The target, a hemerythrin-like domain-containing protein from Comamonadaceae: MISPRTQIDLFDFLDETHRQLQRHLVLLRSVVEACQVGHLDAAERLRARQVLHFFNGEARQHHLDEENHIFPVLAASSDEALVAAARRLRQDHGWLEENWLHIEPAVAAISAGNQWFDSAELLHALEVFEALYLDHLLLEESLAYPEAHKRLQAYDRAGMGREMAQRRSARPAAASA

The starting design, a 67-residue minibinder: MSAAERLFARLKREVRRRIREARARGEDLKEEAEAIRRAAKRLKKEGKVTLEEMAELDDLADELAAQ

Modelled complex:
Amino acid sequence: MISPRTQIDLFDFLDETHRQLQRHLVLLRSVVEACQVGHLDAAERLRARQVLHFFNGEARQHHLDEENHIFPVLAASSDEALVAAARRLRQDHGWLEENWLHIEPAVAAISAGNQWFDSAELLHALEVFEALYLDHLLLEESLAYPEAHKRLQAYDRAGMGREMAQRRSARPAAASA
Amino acid sequence: MSAAERLFARLKREVRRRIREARARGEDLKEEAEAIRRAAKRLKKEGKVTLEEMAELDDLADELAAQ
Repeated sequence: MISPRTQIDLFDFLDETHRQLQRHLVLLRSVVEACQVGHLDAAERLRARQVLHFFNGEARQHHLDEENHIFPVLAASSDEALVAAARRLRQDHGWLEENWLHIEPAVAAISAGNQWFDSAELLHALEVFEALYLDHLLLEESLAYPEAHKRLQAYDRAGMGREMAQRRSARPAAASA
Repeated sequence: MSAAERLFARLKREVRRRIREARARGEDLKEEAEAIRRAAKRLKKEGKVTLEEMAELDDLADELAAQ
């Protein structure tokens, strides 16, 4: 008997990941704000671990999904504005990943019950990270995703889905002590 | 109720109105919810809602569009 779920609407998957990104930004802010006022308890340490897992895992895979399957579609178009947007969005991933690497050690410390970092500097770094992500997501949702959706054919989406699944199944589980 | 609380209540009513009108016109509700989520991000960028309020508007739009 064939399975009814042999293919996923990949733009629905990408949009759901954007919802998860926003939810994890809310969690991250909650953890950082709890640090500011000295209210870190076991629940906040667990939330810090959830944030680490997401930004070290699925958020990175999401950037690869877009770099492998969305941005090249825009870069191949004859519309110079779409080509420029693809370049900017790829650069944004670098800035977001760099900013996350800046924040990550403090979040890892929180998850382990430590606060060796300057809480005000962490809050500032978070504000930069949030702003970068919101601008980035807006450009993707308002321009990149609709334009890629118009241009991707059904067979291209099947190949995209296979690559995304294969890359995730080959990746070892994120290790953390 | 504070001015910020009144604004947020108004924004929630606007989300309900947009989905109701899209439904009455037979429009794709998933696409309307996506448009609402983009508008919520712009409000956050403009400092009119908090990050948590933005996420709440998003969840409301998704819930209503799924009905």

The site spans two helical stretches of the target. Its hydrophobic side chains, L25, V26, L134, L137 and L138, lie among polar Q22 and charged residues including D12, D15, R19, R23, E130, D135 and E141. The binder meets this surface with helices 2 and 3.

All structures and outcomes here are computed, and none is measured in a laboratory. Each variant is made from the running best and compared with it.

## Variant 1: D62Q

If D62Q is introduced, the prediction for binding is a large improvement. On binder helix 3, D62 forms a salt bridge with target R19, whereas neutral Q62 rests against it. Elsewhere, binder R37 gains a salt bridge to target D15, binder E52 reaches target V26, and binder E34 no longer sits near the like-charged target D12. The benefit may therefore come from a better fit overall. D62Q is carried forward.

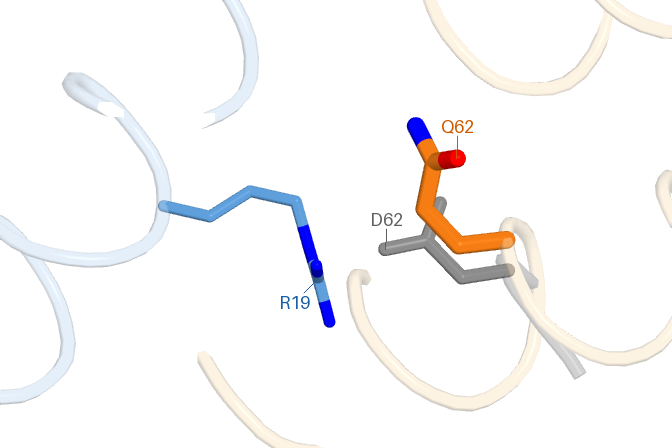
D62Q beside target R19, with the old side chain in gray, the new one in orange and target residues in blue. In every panel, a dashed line is a polar contact in that particular model; the description keeps to bonds found in a majority of the models.

## Variant 2: R42V and L51Y

The R42V, L51Y variant is predicted to lose much of its affinity. In the running best, R42 on helix 2 lies against target L138, while L51 on helix 3 nestles among target L25, V26, E130 and L134. The variant cannot be placed reliably, so its contacts are unknown, and this pair alone cannot show which substitution is responsible.

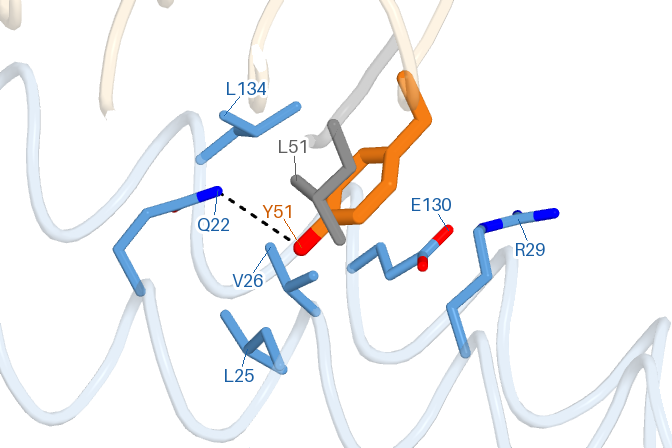
L51Y with target L25, V26, E130 and L134.

## Variant 3: K41W and R42Q

It would seem that K41W with R42Q leaves predicted affinity far lower. K41, on binder helix 2, hydrogen-bonds to target Q22, pairs with target E141 and lies against target L137 and L138. Tryptophan is bulkier and cannot form that salt bridge. This is a plausible cause, but binder R42 also changes and no dependable pose emerges.

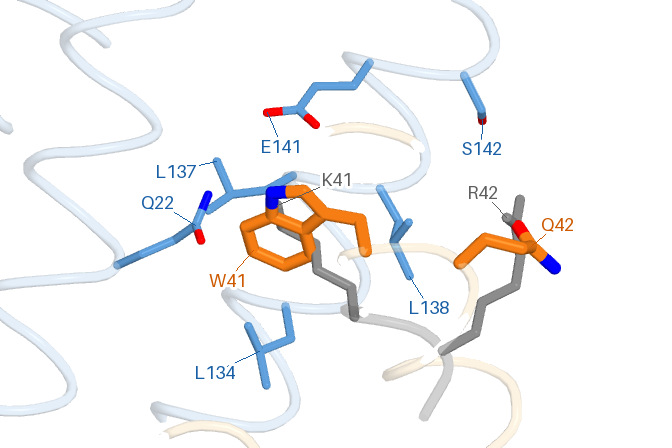
K41W and R42Q with target Q22, L137, L138 and E141.

## Variant 4: K41S

Per the model, K41S probably impairs recognition of the target severely. The binder's placement becomes uncertain, this time through position 41 alone. Serine is presumably too short to cover the target leucines or reach target Q22 and E141.

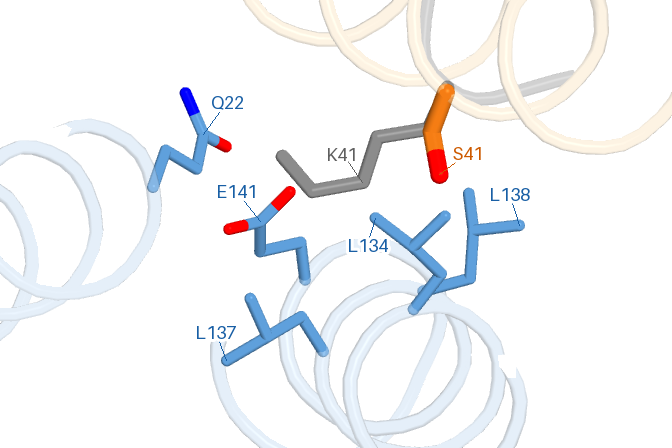
K41S, laid onto the earlier design's pose, with target Q22, L137, L138 and E141.

## Variant 5: E52F and D58F

If E52F and D58F are introduced, the computed verdict is a large impairment. On binder helix 3, E52 touches target V26 and D58 hydrogen-bonds to target Q22. Phenylalanine cannot keep that bond, and two rings may crowd the interface, though there is no trustworthy pose in which to check either idea.

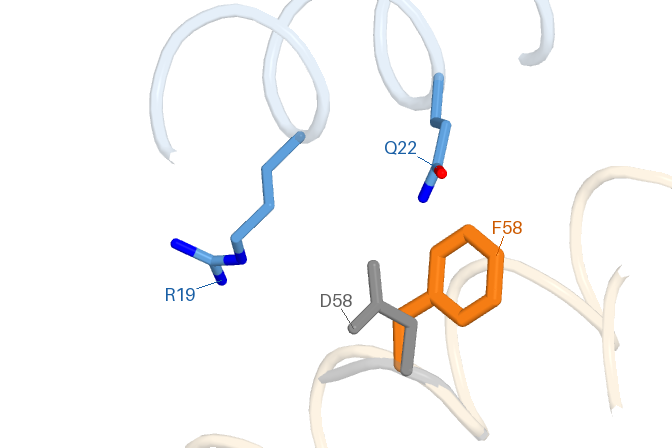
D58F, laid onto the earlier design's pose, with target R19 and Q22.

## Variant 6: L51D and D59S

The L51D, D59S variant loses a great deal of modelled affinity and has no well-defined position on the target. L51D brings a charge to where leucine met target L25 and V26, while D59S removes the binder's salt bridge to target R23. Either could be costly.

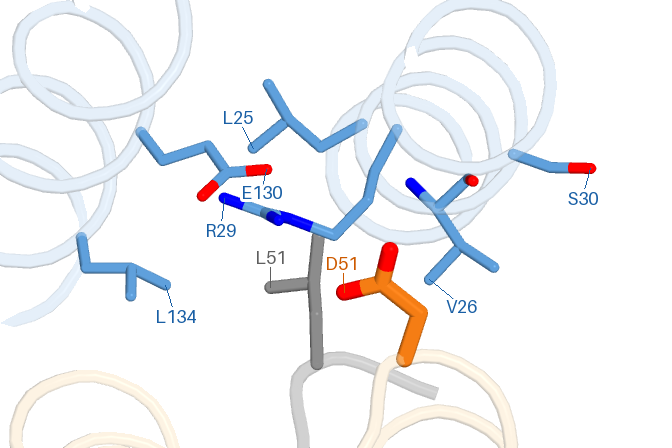
L51D, laid onto the earlier design's pose, with target L25, V26, E130 and L134.

## Variant 7: K41L and R42I

K41L with R42I appears to leave predicted affinity lower. Both new side chains touch target L138, but position 41 gives up target Q22, L137 and E141. Binder R37 trades target D15 for a hydrogen bond to target Q22, and binder R38 loses its packing against target L138 and E141. The drop is milder than with K41S, perhaps because leucine mimics lysine's hydrocarbon stem, though not its charged tip.

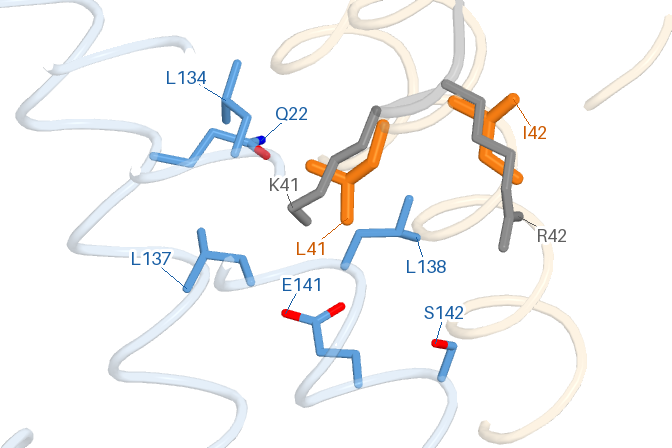
K41L and R42I with target Q22, L137, L138 and E141.

## Variant 8: L51H

According to the model, L51H probably weakens recognition greatly. No reliable arrangement replaces leucine's contacts with target L25, V26, E130 and L134. A flat, polar histidine ring seems a poor match for this largely aliphatic patch.

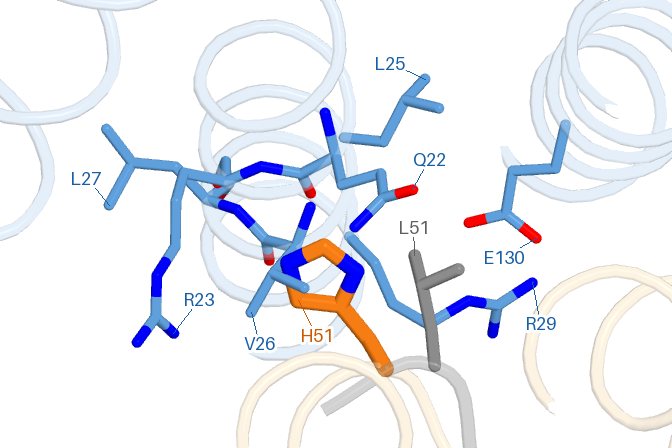
L51H, laid onto the earlier design's pose, with target L25, V26, R29 and E130.

## Variant 9: L51Y

If L51Y is introduced alone, binding is expected to suffer badly. The pose is again unresolved, so tyrosine is enough to produce a loss like that of variant 2, without R42V. Its ring may be too large for the space that leucine fills.

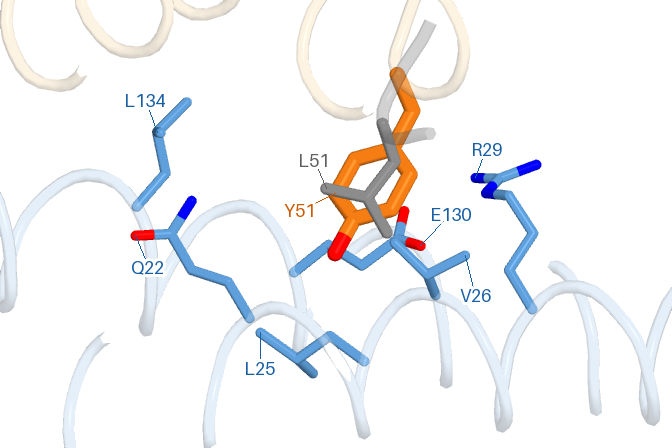
L51Y with target Q22, L25, V26, R29, E130 and L134.

## Variant 10: K41T

The K41T variant shows a steep fall in predicted affinity, and its placement is unclear. Threonine has a methyl group more than serine, but likewise lacks the length and charge that let lysine join target Q22 and E141.

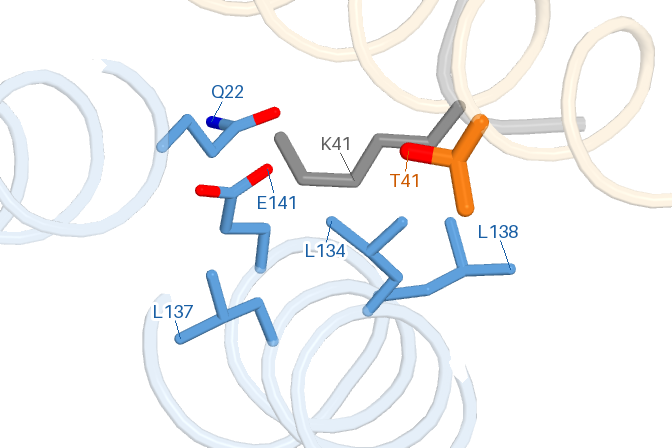
K41T with target Q22, L137, L138 and E141.

## Variant 11: K44R

It would seem that K44R leaves computed affinity about where it was. On binder helix 2, arginine keeps lysine's contact with target L134 and adds a salt bridge to target E130, but also approaches the positive target R29. Attraction and repulsion may cancel. The running best still carries only D62Q.

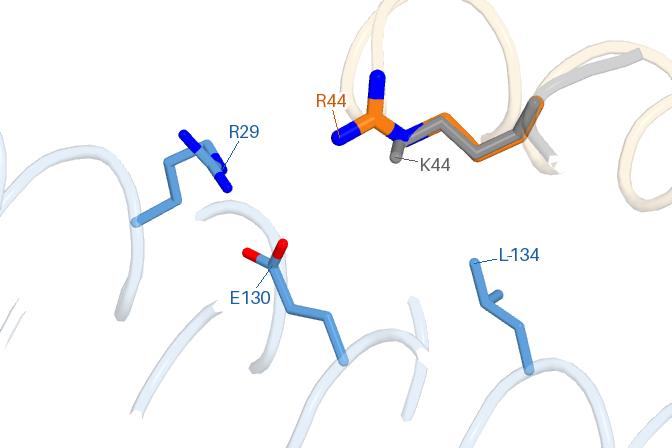
K44R with target R29, E130 and L134.

## Variant 12: L51A

Per the model, L51A probably does major harm to recognition, leaving no credible pose. Alanine is nonpolar but lacks leucine's reach toward target L25, V26 and L134. Together with the histidine and tyrosine results, this suggests that size and shape matter as well as hydrophobicity.

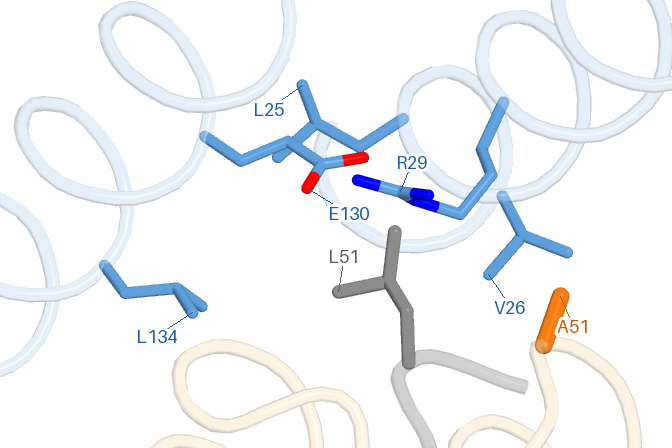
L51A, laid onto the earlier design's pose, with target L25, V26, E130 and L134.

## Variant 13: R42I and A55V

If R42I and A55V are introduced, the predicted verdict is improvement. On binder helix 3, A55 only grazes target V26, whereas V55 sits against both target Q22 and V26. I42 makes less contact with target L138 than arginine did. Valine filling a gap is the likelier explanation, although neither substitution is tested alone. Both are carried forward.

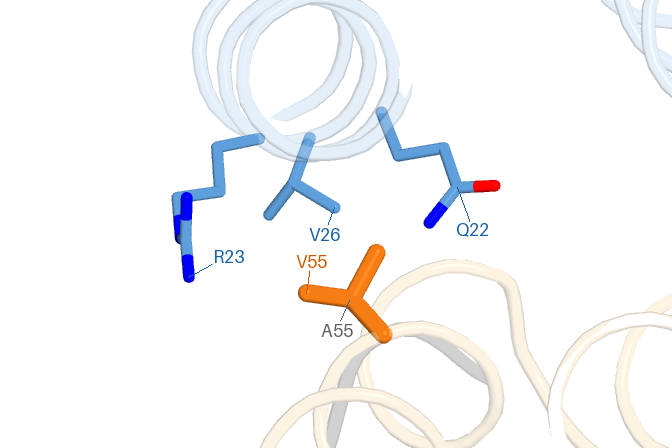
A55V with target Q22, R23 and V26.

## Variant 14: R37K and V55S

The R37K, V55S variant is modelled as losing affinity heavily. On binder helix 2, K37 loses arginine's salt bridge to target D15 and its packing against target R19, yet stays near the latter's positive charge. S55 merely brushes the target residues that valine pressed against, and binder L51 slips off target L134. Both substitutions may contribute.

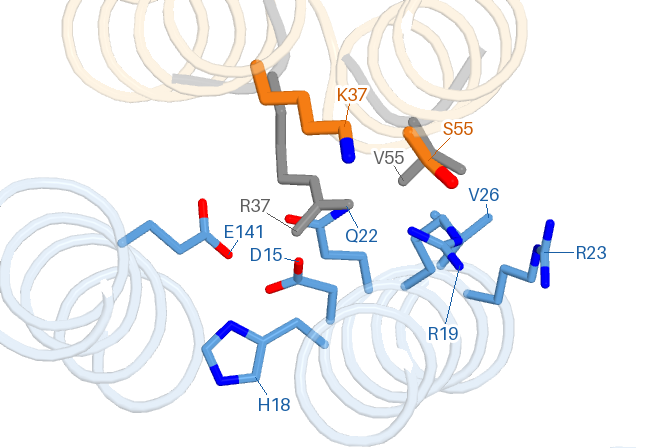
R37K and V55S with target D15, R19, Q22, R23 and V26.

## Variant 15: R37A and I42R

R37A with I42R appears to leave predicted affinity higher. A37 makes no lasting target contact, giving up the salt bridge to target D15 but also removing a positive charge beside target R19. Binder E34 now pairs with that arginine, and the restored binder R42 again lies against target L138. Relief of repulsion may outweigh the lost bridge, though the two substitutions cannot be credited separately. This becomes the running best.

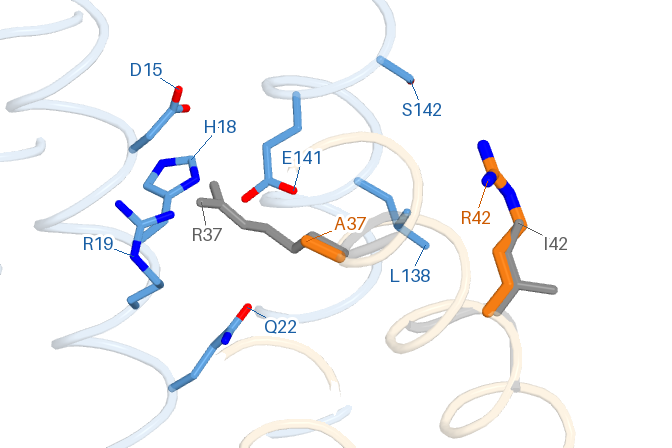
R37A and I42R with target D15, R19 and L138.

## Variant 16: K45Y and Q62E

Per the model, K45Y with Q62E probably impairs recognition sharply. On binder helix 2, K45 forms a salt bridge with target D135, while Y45 only skims target A131 and D135. E62 gains a salt bridge to target R19, but binder E34 loses its own. The two acids may compete for one partner, although the loss at position 45 could also explain the result.

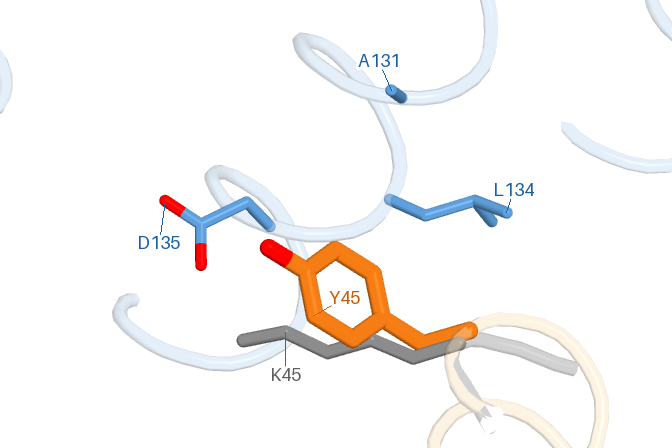
K45Y with target A131, L134 and D135.

## The best design and its interface

The best design overall is variant 15, which carries R37A, A55V and D62Q and is predicted to bind far better than the start.

Its sequence: MSAAERLFARLKREVRRRIREARARGEDLKEEAEAIARAAKRLKKEGKVTLEEMVELDDLAQELAAQ

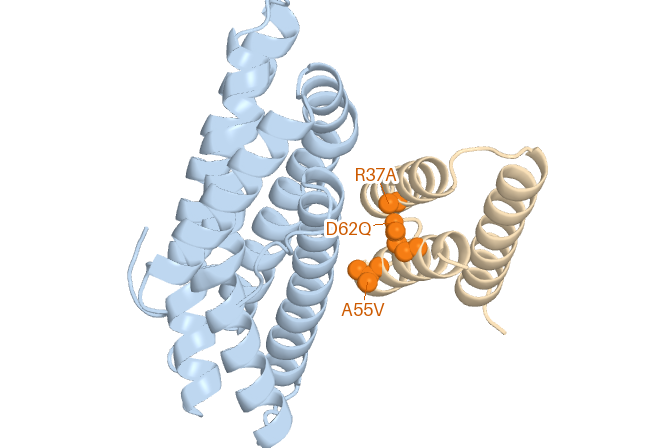
The final complex, with the target in pale blue, the binder in pale orange and the side chains introduced by R37A, A55V and D62Q as orange spheres.

The predictions favor two anchors on the binder. Position 41 calls for lysine, whose stem lies on target L134, L137 and L138 while its tip engages target Q22 and E141. Position 51 calls for leucine, against target L25 and V26. Short polar side chains at 41, and alanine or rings at 51, are strongly disfavored.

Around these anchors, the predictions favor neutral glutamine over an acid at binder position 62. On the less direct evidence of paired substitutions, they also favor valine at 55, alanine over a positive residue at 37, and keeping binder K45, D58 and D59 opposite target D135, Q22 and R23, respectively. Binder position 44 accepts lysine or arginine, and position 42 accommodates arginine or isoleucine. Avoid judging a salt bridge in isolation: near target R19 and R29, its predicted value seems to depend on the other charges nearby.